# Minibinder design against a cyanobacterial DUF302 protein

The site on this DUF302 domain-containing protein from Cyanobacteriota posed a problem of mixed chemistry. Along a helix and its neighbouring loops, leucines, a proline and a tyrosine lay among lysines, glutamates and an arginine, so a binder had to cover nonpolar surface while accommodating charges of both signs. Nothing was measured in the lab: every structure and outcome here came from computational prediction.

Target sequence: MYYFSKTIPVDFDRAVDLVKDALKQEGMGVMTEMDLQSAFKHKLDRDFRRYRVLGACHPQVAFDILQIDDKAAVMFPCNVIVQEREAGEVEVSAVDPLAMFLMVHSPKAKEIALYASTMMQRVINHL

Starting binder, 64 residues: MKTVKQQADDLYDEFVEIYGEPDDDPDEYYEQLHELLQDYPNLPPNVLKAFLKKATREWEEANQ

Structure prediction before any mutation:
């Protein structure tokens, strides 16, 4: 599976805060944030569930992989998504970096991607 | 008390017992490492780094 996922029994705004805190504990910052509910209403005049895309980055991991594959940033940032399934029921999903780099066949790139994969798994597991 | 290196070496020995010699396809090799690591969700980060560095070194030596 190209993502890790967990449903947690909190309201949407609390879930976003928990995700940001879990990312911070793994040394990752949120570099980008998209509000898809607002974007779809603004651009398409369509209703959409609460859905947030958080672009996460671990600076040292990002630097290390760019030393091996200087185009790797086309896959950055690692996204964590938060979507409201019901009131007080929120699903959080994080990309698996090993799956992101499936087509990058370098052993050293795979090593870094697998390390990053364990970080994202911990982010999700500790929610 | 095991050192970080000893813990990484022991984990790599377990990997070899399960999967054999390093697969010459790095995609398959790192998927096999990923499969093993699913059994170790709480592996200390320093042991994980040492294990992965050892695994890459072993792959490079086997496939030079």
């Amino acid at each position: 599976m190209y993502y890790f996922s967990k449903t947690i029994p909190v309201d949407f705004d609390r879930a976003v805060d928990l995700v940001k805190d879990a990312l911070k504990q793994e040394g990752m910052g949120v570099m980008t944030e998209m509000d898809l509910q607002s974007a779809f209403k603004h651009k398409l005049d369509r209703d959409f569930r609460r859905y947030r895309v958080l672009g996460a980055c671990h600076p040292q991991v990002a630097f290390d992989i760019l030393q091996i594959d200087d185009k790797a940033a086309v896959m950055f940032p690692c996204n964590v998504i938060v979507q409201e399934r019901e009131a007080g029921e929120v699903e959080v999903s994080a990309v698996d970096p090993l799956a992101m780099f499936l087509m990058v066949h370098s052993p050293k790139a795979k090593e870094i991607a697998l390390y990053a994969s364990t970080m994202m798994q911990r982010v999700i597991n500790h929610l | 008390m095991k050192t970080v290196k000893q813990q990484a070496d022991d984990l790599y020995d377990e990997f070899v017992e399960i999967y054999g010699e390093p697969d010459d396809d790095p995609d398959e090799y790192y998927e096999q490492l990923h499969e093993l690591l699913q059994d170790y969700p709480n592996l200390p980060p320093n042991v994980l780094k040492a294990f992965l560095k050892k695994a890459t070194r072993e792959w490079e030596e086997a496939n030079q």

The binder faced the site with its second and third helices. Each design was made from, and compared with, the best one so far, called the parent. All mutations were in the binder.

1. Leu37→Glu changed a helix 2 residue that rested against the target's Leu114. The Glu37 form was predicted to perform worse than the parent and was dropped. No reliable bound arrangement emerged. A carboxylate beside a leucine would probably give up water without gaining a polar partner.

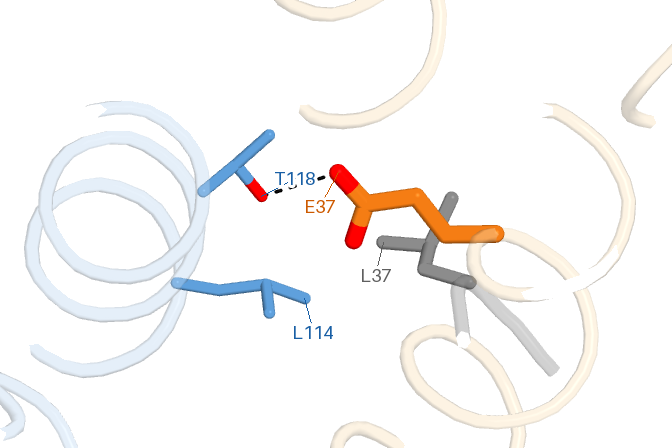
Leu37→Glu near the target's Leu114 and Thr118, with the old side chain in gray, the new one in orange and target residues in blue. Here and below, any dashes link polar atoms that lie close in one sampled model; some don't hold up in repeat predictions, and the text doesn't count them.

2. Tyr30→Thr replaced a helix 2 ring that lay against the target's Pro107, Lys110 and Glu111 and hydrogen-bonded to the Pro107 backbone. It left the binder's predicted hold far looser, and was discarded. The model could not place this binder with confidence. Threonine was probably too short to cover that surface or reach the backbone.

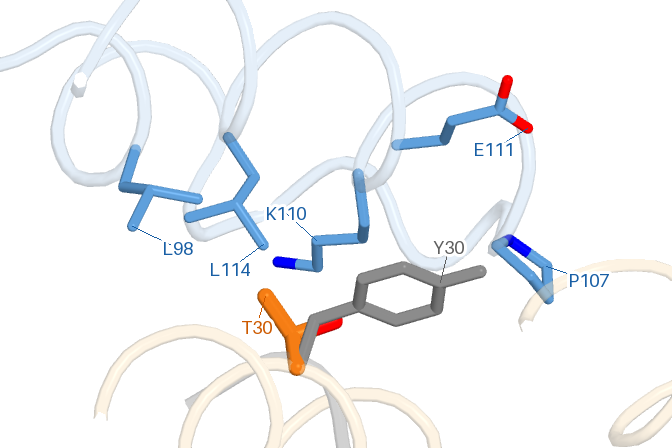
Tyr30→Thr with the target's Leu98, Pro107, Lys110, Glu111 and Leu114.

3. Leu52→Tyr altered a helix 3 residue nestled against the target's Glu111, Leu114 and Tyr115. Following the mutation, the modelled complex showed severely impaired binding, so the parent stayed. With no dependable structure to inspect, one plausible reading was that the space suited leucine's size and shape and could not take a phenol ring.

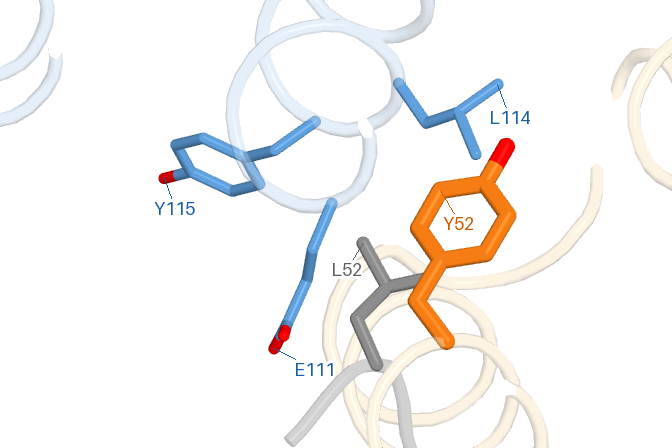
Leu52→Tyr with the target's Glu111, Leu114 and Tyr115.

4. Tyr30→Asp returned to the ring that covered the target's Pro107, Lys110 and Glu111. It counted as a heavy loss for predicted binding and was set aside. The binder's placement was again uncertain. Although the target's Lys110 offered an opposite charge, aspartate, like threonine, presumably lacked the ring's reach and breadth.

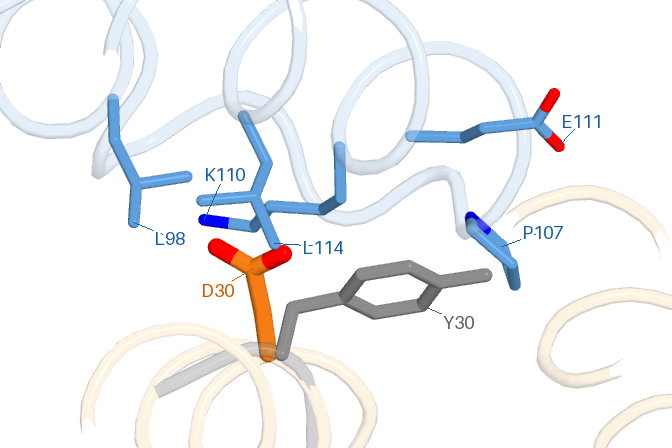
Tyr30→Asp overlaid on the parent's pose, with the target's Leu98, Pro107, Lys110, Glu111 and Leu114.

5. Leu52→Glu put an acid where leucine had met the target's Glu111, Leu114 and Tyr115. Relative to the parent, the predicted result was far worse, and it was not kept. No trustworthy complex was obtained. The mutation probably spoiled a snug nonpolar contact, and repulsion from the target's Glu111 may have added to the cost.

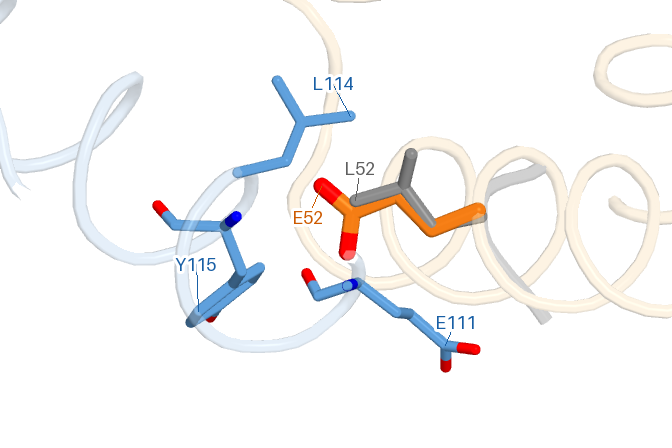
Leu52→Glu beside the target's Glu111, Leu114 and Tyr115.

6. Leu52→Arg brought the opposite charge to the same pocket among the target's Glu111, Leu114 and Tyr115. Under this mutation the interface was expected to become much weaker, and leucine remained. The binding geometry was unresolved. With aromatic, acidic and basic replacements all faring badly, the position seemed to need a compact hydrophobic side chain.

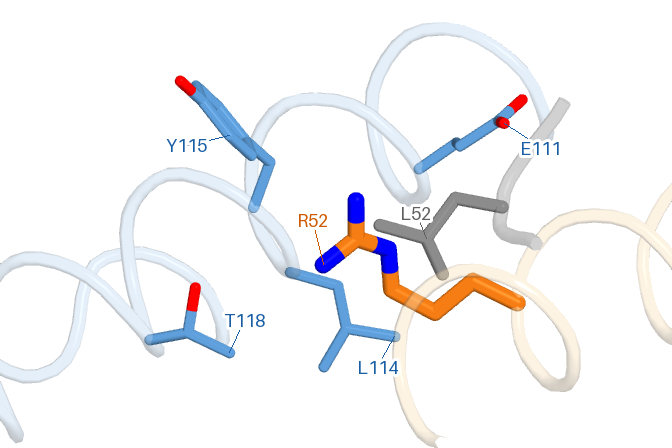
Leu52→Arg with the target's Glu111, Leu114, Tyr115 and Thr118.

7. Leu33→Tyr enlarged a helix 2 residue that only grazed the target's Leu114. The Tyr33 form performed far worse than the parent in the prediction and was rejected. It had no well-defined position on the target. So light a contact did not explain the loss, though the ring may have crowded the interface or the binder's own core.

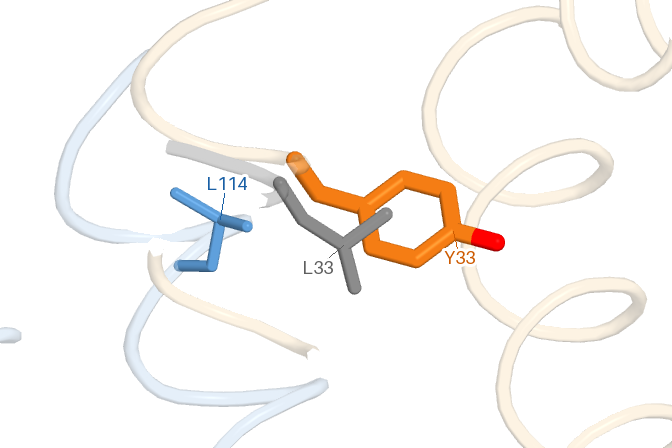
Leu33→Tyr next to the target's Leu114.

8. Leu37→Val shortened the side chain resting on the target's Leu114. It left the computed hold about as it was, and the parent was retained. Val37 merely brushed the target's Thr118, and the binder's Gln38 lost its hydrogen bond to the target's Gln121. Taken with design 1, this suggested that staying nonpolar mattered more here than the exact contact.

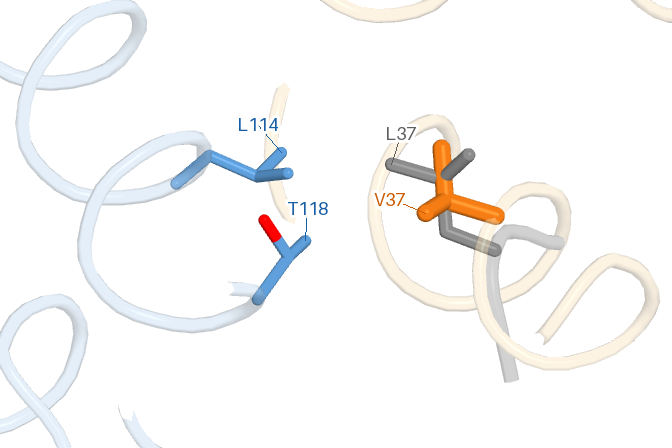
Leu37→Val with the target's Leu114 and Thr118.

9. Pro26→Glu changed a helix 2 residue in faint contact with the target's His105 and Pro107. Following it, the complex showed improved predicted binding, and this design became the parent. The binder's Glu26 lay against the target's Ser106, Pro107 and Lys110, with a hydrogen bond to the Ser106 backbone and a salt bridge to Lys110. Elsewhere, the binder's Asp27 and Glu31 gained contact with the target's Leu102, as did the binder's His34 with the target's Phe4, while Asp27 lost its hydrogen bond to the target's His105. The gain probably came from an acid long enough to reach both loop backbone and lysine.

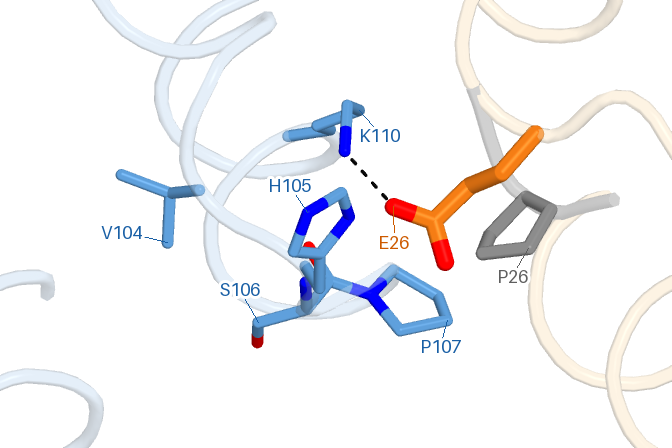
Pro26→Glu with the target's Val104, His105, Ser106, Pro107 and Lys110.

10. Lys53→Arg exchanged basic residues on helix 3, where lysine just reached the target's Glu111. It was neutral for predicted binding and was not adopted. Arginine made the same marginal contact, apparently too peripheral to matter.

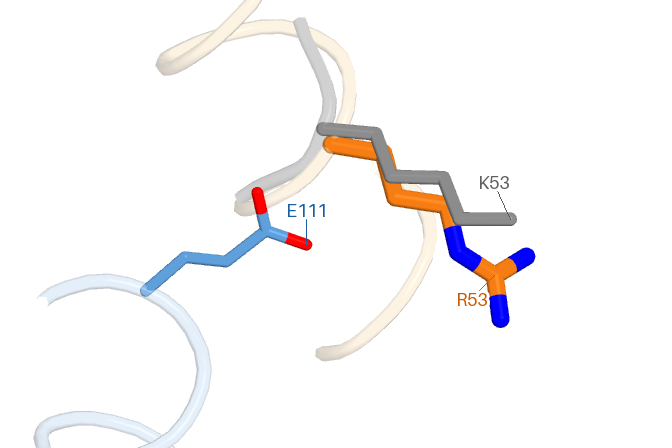
Lys53→Arg near the target's Glu111.

11. Asp27→Ser, Lys49→Phe and Thr56→Asp were made together. Asp27, on helix 2, had touched the target's Leu102 and paired with its Lys110. On helix 3, Lys49 had lain on the target's Tyr115, and Thr56 had touched its Pro107 and hydrogen-bonded to its Glu111. Against the parent, the computed result was far worse, and the set was dropped. No credible pose was found. Placing an acid beside the target's Glu111 was one possible cause, but the three effects could not be separated.

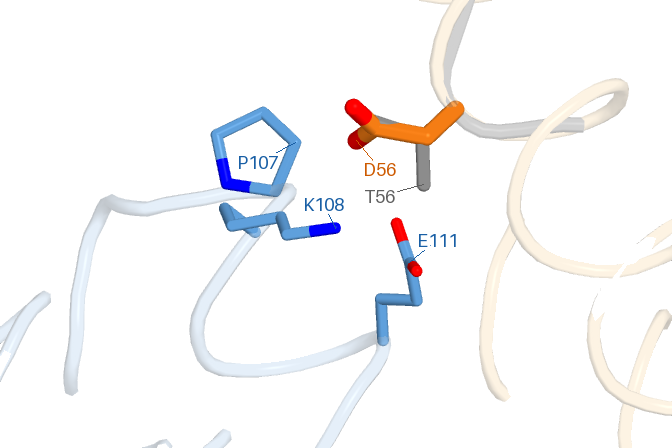
Thr56→Asp overlaid on the parent's pose, with the target's Pro107, Lys108 and Glu111.

12. Tyr30→Arg, Glu31→Ser and Thr56→Asp formed another combination. Tyr30 had covered the target's Leu98, Pro107, Lys110 and Glu111 and bonded to the Pro107 backbone. Glu31 had touched the target's Leu102, and Thr56 its Pro107 and Glu111. Under these mutations the interface was predicted to become much weaker, and none was kept. The model settled on no firm arrangement. Losing the ring may have sufficed, given designs 2 and 4, although Asp56 was also shared with design 11.

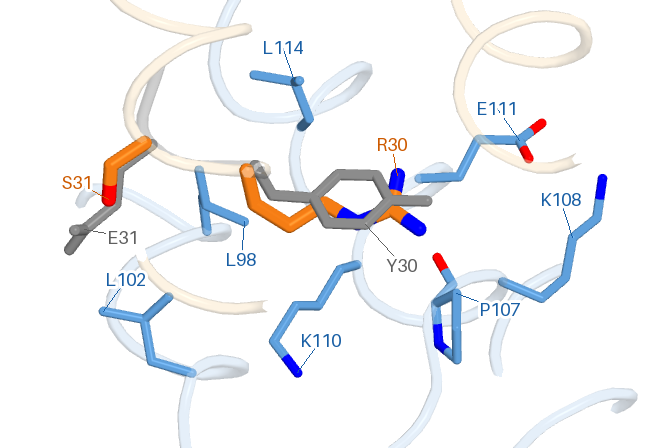
Tyr30→Arg and Glu31→Ser overlaid on the parent's pose, with target residues including Leu98, Leu102, Pro107, Lys110 and Glu111.

13. His34→Gln replaced a helix 2 imidazole that sat against the target's Phe4, Leu98 and Leu114. The Gln34 form was predicted to perform far better than the parent and took its place. Glutamine kept both leucine contacts and added a hydrogen bond to the target's Asp96. The Phe4 contact disappeared, as did the bond from the binder's Gln38 to the target's Gln121. A flexible side chain probably suited this spot because its carbons could lie on the leucines while its amide reached the acid.

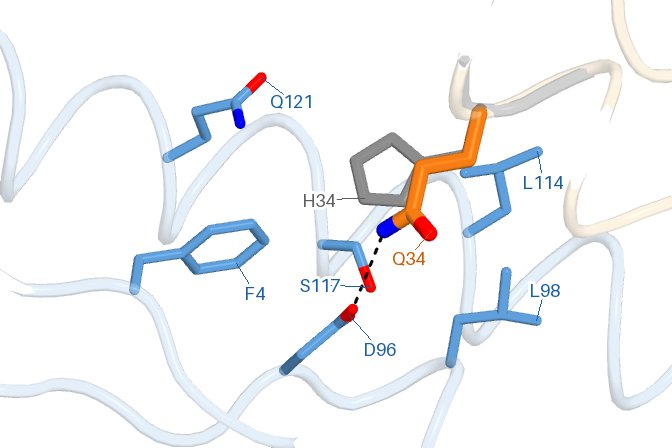
His34→Gln with the target's Phe4, Asp96, Leu98, Leu114, Ser117 and Gln121.

14. Glu26→Arg reversed the charge of the binder residue that engaged the target's Ser106, Pro107 and Lys110. It left the modelled hold far looser, so glutamate stayed. Arginine touched the target's His105 and Pro107 and hydrogen-bonded to His105, including its backbone. However, the Ser106 bond and Lys110 salt bridge were gone, and the binder's Asp27 and Glu31 lost contact with the target's Leu102. The new bonds apparently could not make up for trading an acid for a base near a lysine.

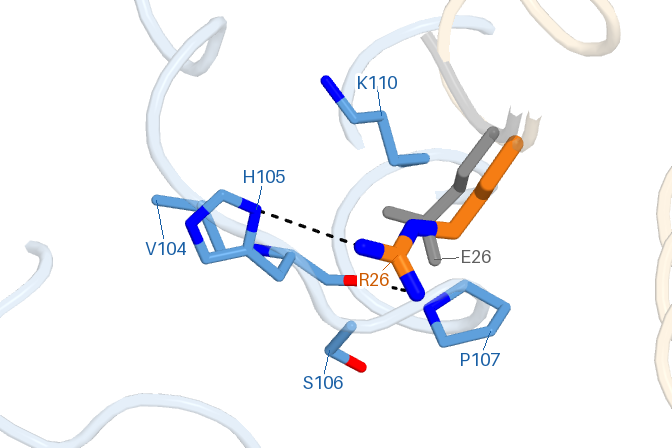
Glu26→Arg with the target's Val104, His105, Ser106, Pro107 and Lys110.

15. Gln34→Tyr, Pro41→Asp and Lys53→Phe came as a group. Gln34 had bonded to the target's Asp96 and rested on its Leu98 and Leu114. Pro41, in the loop between the two helices, had skimmed the target's Arg122, and Lys53 its Glu111. Following these mutations, predicted binding was badly impaired, and the parent stood. Tyr34 met the target's Phe4, Leu114 and Ser117 and hydrogen-bonded to its Gln121, but no longer engaged Asp96 or Leu98. Asp41 made no lasting contact, Phe53 remained marginal, and the binder's Glu26 gained contact with the target's His105. Losing the Asp96 bond was a plausible cause, though not an isolated one.

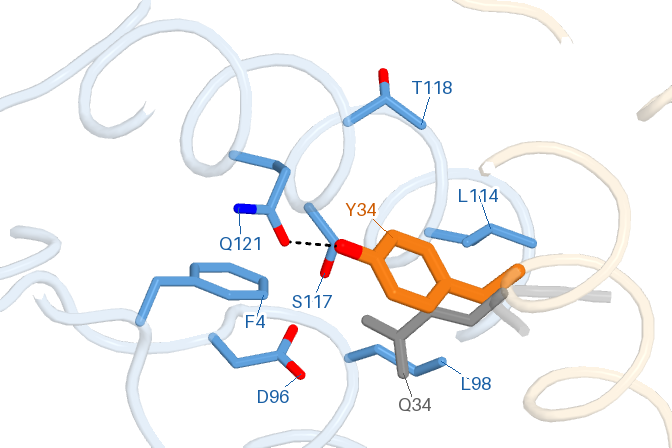
Gln34→Tyr with target residues including Phe4, Asp96, Leu98, Leu114, Ser117 and Gln121.

16. Lys53→Arg was repeated on the Gln34 parent, where lysine still only skirted the target's Glu111. It again counted as neutral for computed binding and was left out. Arginine's contact was just as faint, suggesting that either base would do.

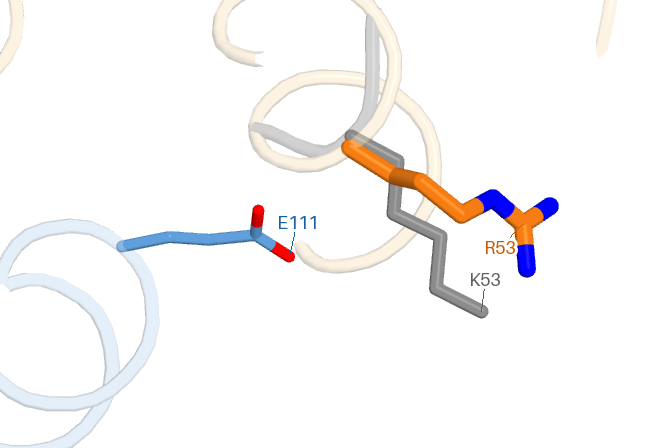
Lys53→Arg beside the target's Glu111.

17. Asp27→Glu lengthened the acid that touched the target's Leu102 and formed a salt bridge with its Lys110. The predicted result was roughly equivalent to the parent, which was kept. Glu27 held on to Leu102 but lost the salt bridge. That pairing may have been dispensable because the binder's Glu26 already engaged the same lysine.

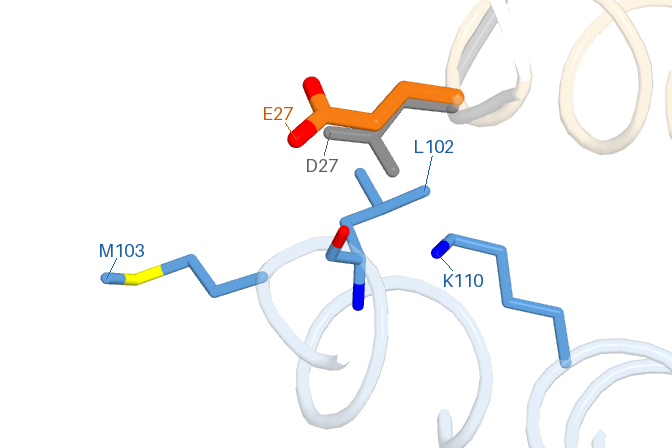
Asp27→Glu with the target's Leu102, Met103 and Lys110.

18. Asp23→Gly, Glu31→Leu and Pro45→Lys were introduced together. Asp23, in a loop, had no stable target contact. Glu31 had touched the target's Leu102, and Pro45, on helix 3, had grazed its Tyr115. Under these mutations the interface was predicted to become stronger, and all three were carried forward. Gly23 stayed clear of the target, and Leu31 lay on its Leu102. Lys45 rested on the target's Met119 and formed a salt bridge with the target's own Glu26. The backbones of the binder's Pro41 and Leu43 also gained hydrogen bonds to the target's Arg122. The added polar links and the leucine-to-leucine match could each have helped, but no mutation was tested alone.

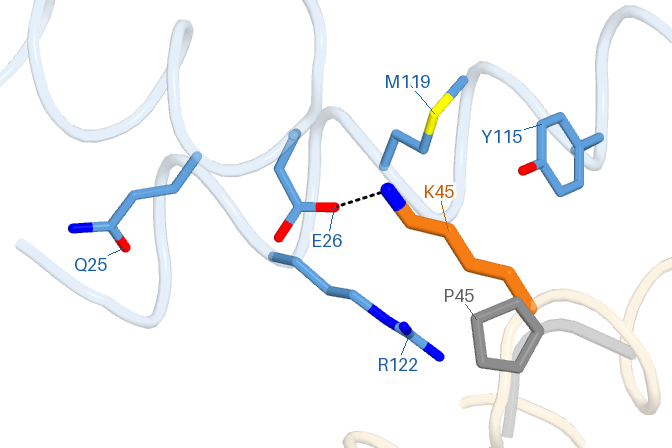
Pro45→Lys with the target's Gln25, Glu26, Tyr115, Met119 and Arg122.

19. Leu43→Asn changed a loop residue whose backbone hydrogen-bonded to the target's Arg122. The Asn43 form was predicted to perform far worse than the parent and was dropped. It could not be positioned reliably. A backbone contact did not explain this sensitivity, but the leucine side chain may have held the loop in shape by packing within the binder.

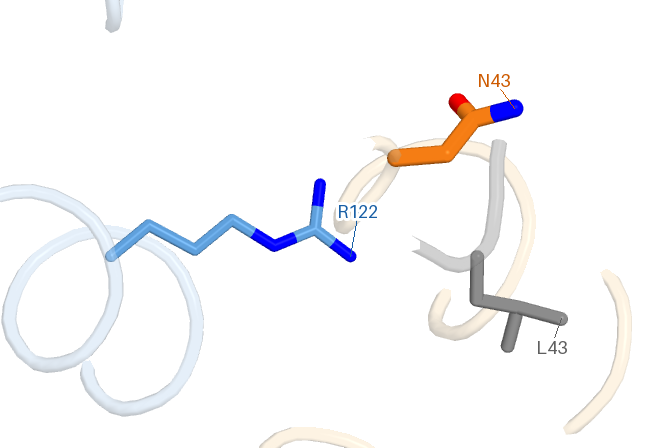
Leu43→Asn overlaid on the parent's pose, with the target's Arg122.

Design 18 was the best overall, carrying Asp23→Gly, Pro26→Glu, Glu31→Leu, His34→Gln and Pro45→Lys. Its interface was modelled with confidence, and it was predicted to bind far better than the starting binder.

Final binder: MKTVKQQADDLYDEFVEIYGEPGDDEDEYYLQLQELLQDYPNLPKNVLKAFLKKATREWEEANQ

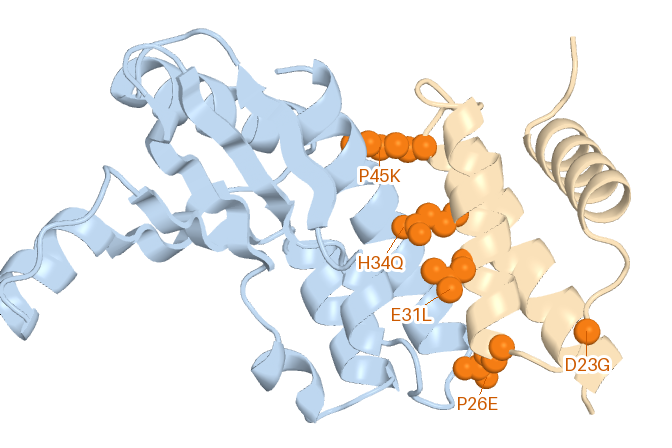
The whole final complex, with the target in pale blue, the binder in pale orange and side chains that differ from the start as orange spheres.

The predictions favored a nonpolar centre with well-matched polar groups around it. In the centre, the binder needed Tyr30 over the target's Pro107, Lys110 and Glu111, and Leu52 against its Leu114 and Tyr115. Beside the target's Leu114, leucine was preferred to tyrosine at binder position 33, while position 37 accepted leucine or valine.

Around that centre, the predictions favored glutamate at binder position 26, for the target's Ser106 backbone and Lys110, and glutamine at 34, for its Asp96. Leu31 facing the target's Leu102 and Lys45 facing its Glu26 were supported only jointly, along with Gly23. Leu43 was worth keeping in the loop that met the target's Arg122. Binder position 27 took either acid, and 53 either lysine or arginine.

The changes to avoid were short side chains at binder position 30, charge or a bulky ring at 52, tyrosine at 33, an acid at 37, arginine at 26 and asparagine at 43. Aspartate at 56 and tyrosine at 34 were also suspect, though each appeared only alongside other mutations.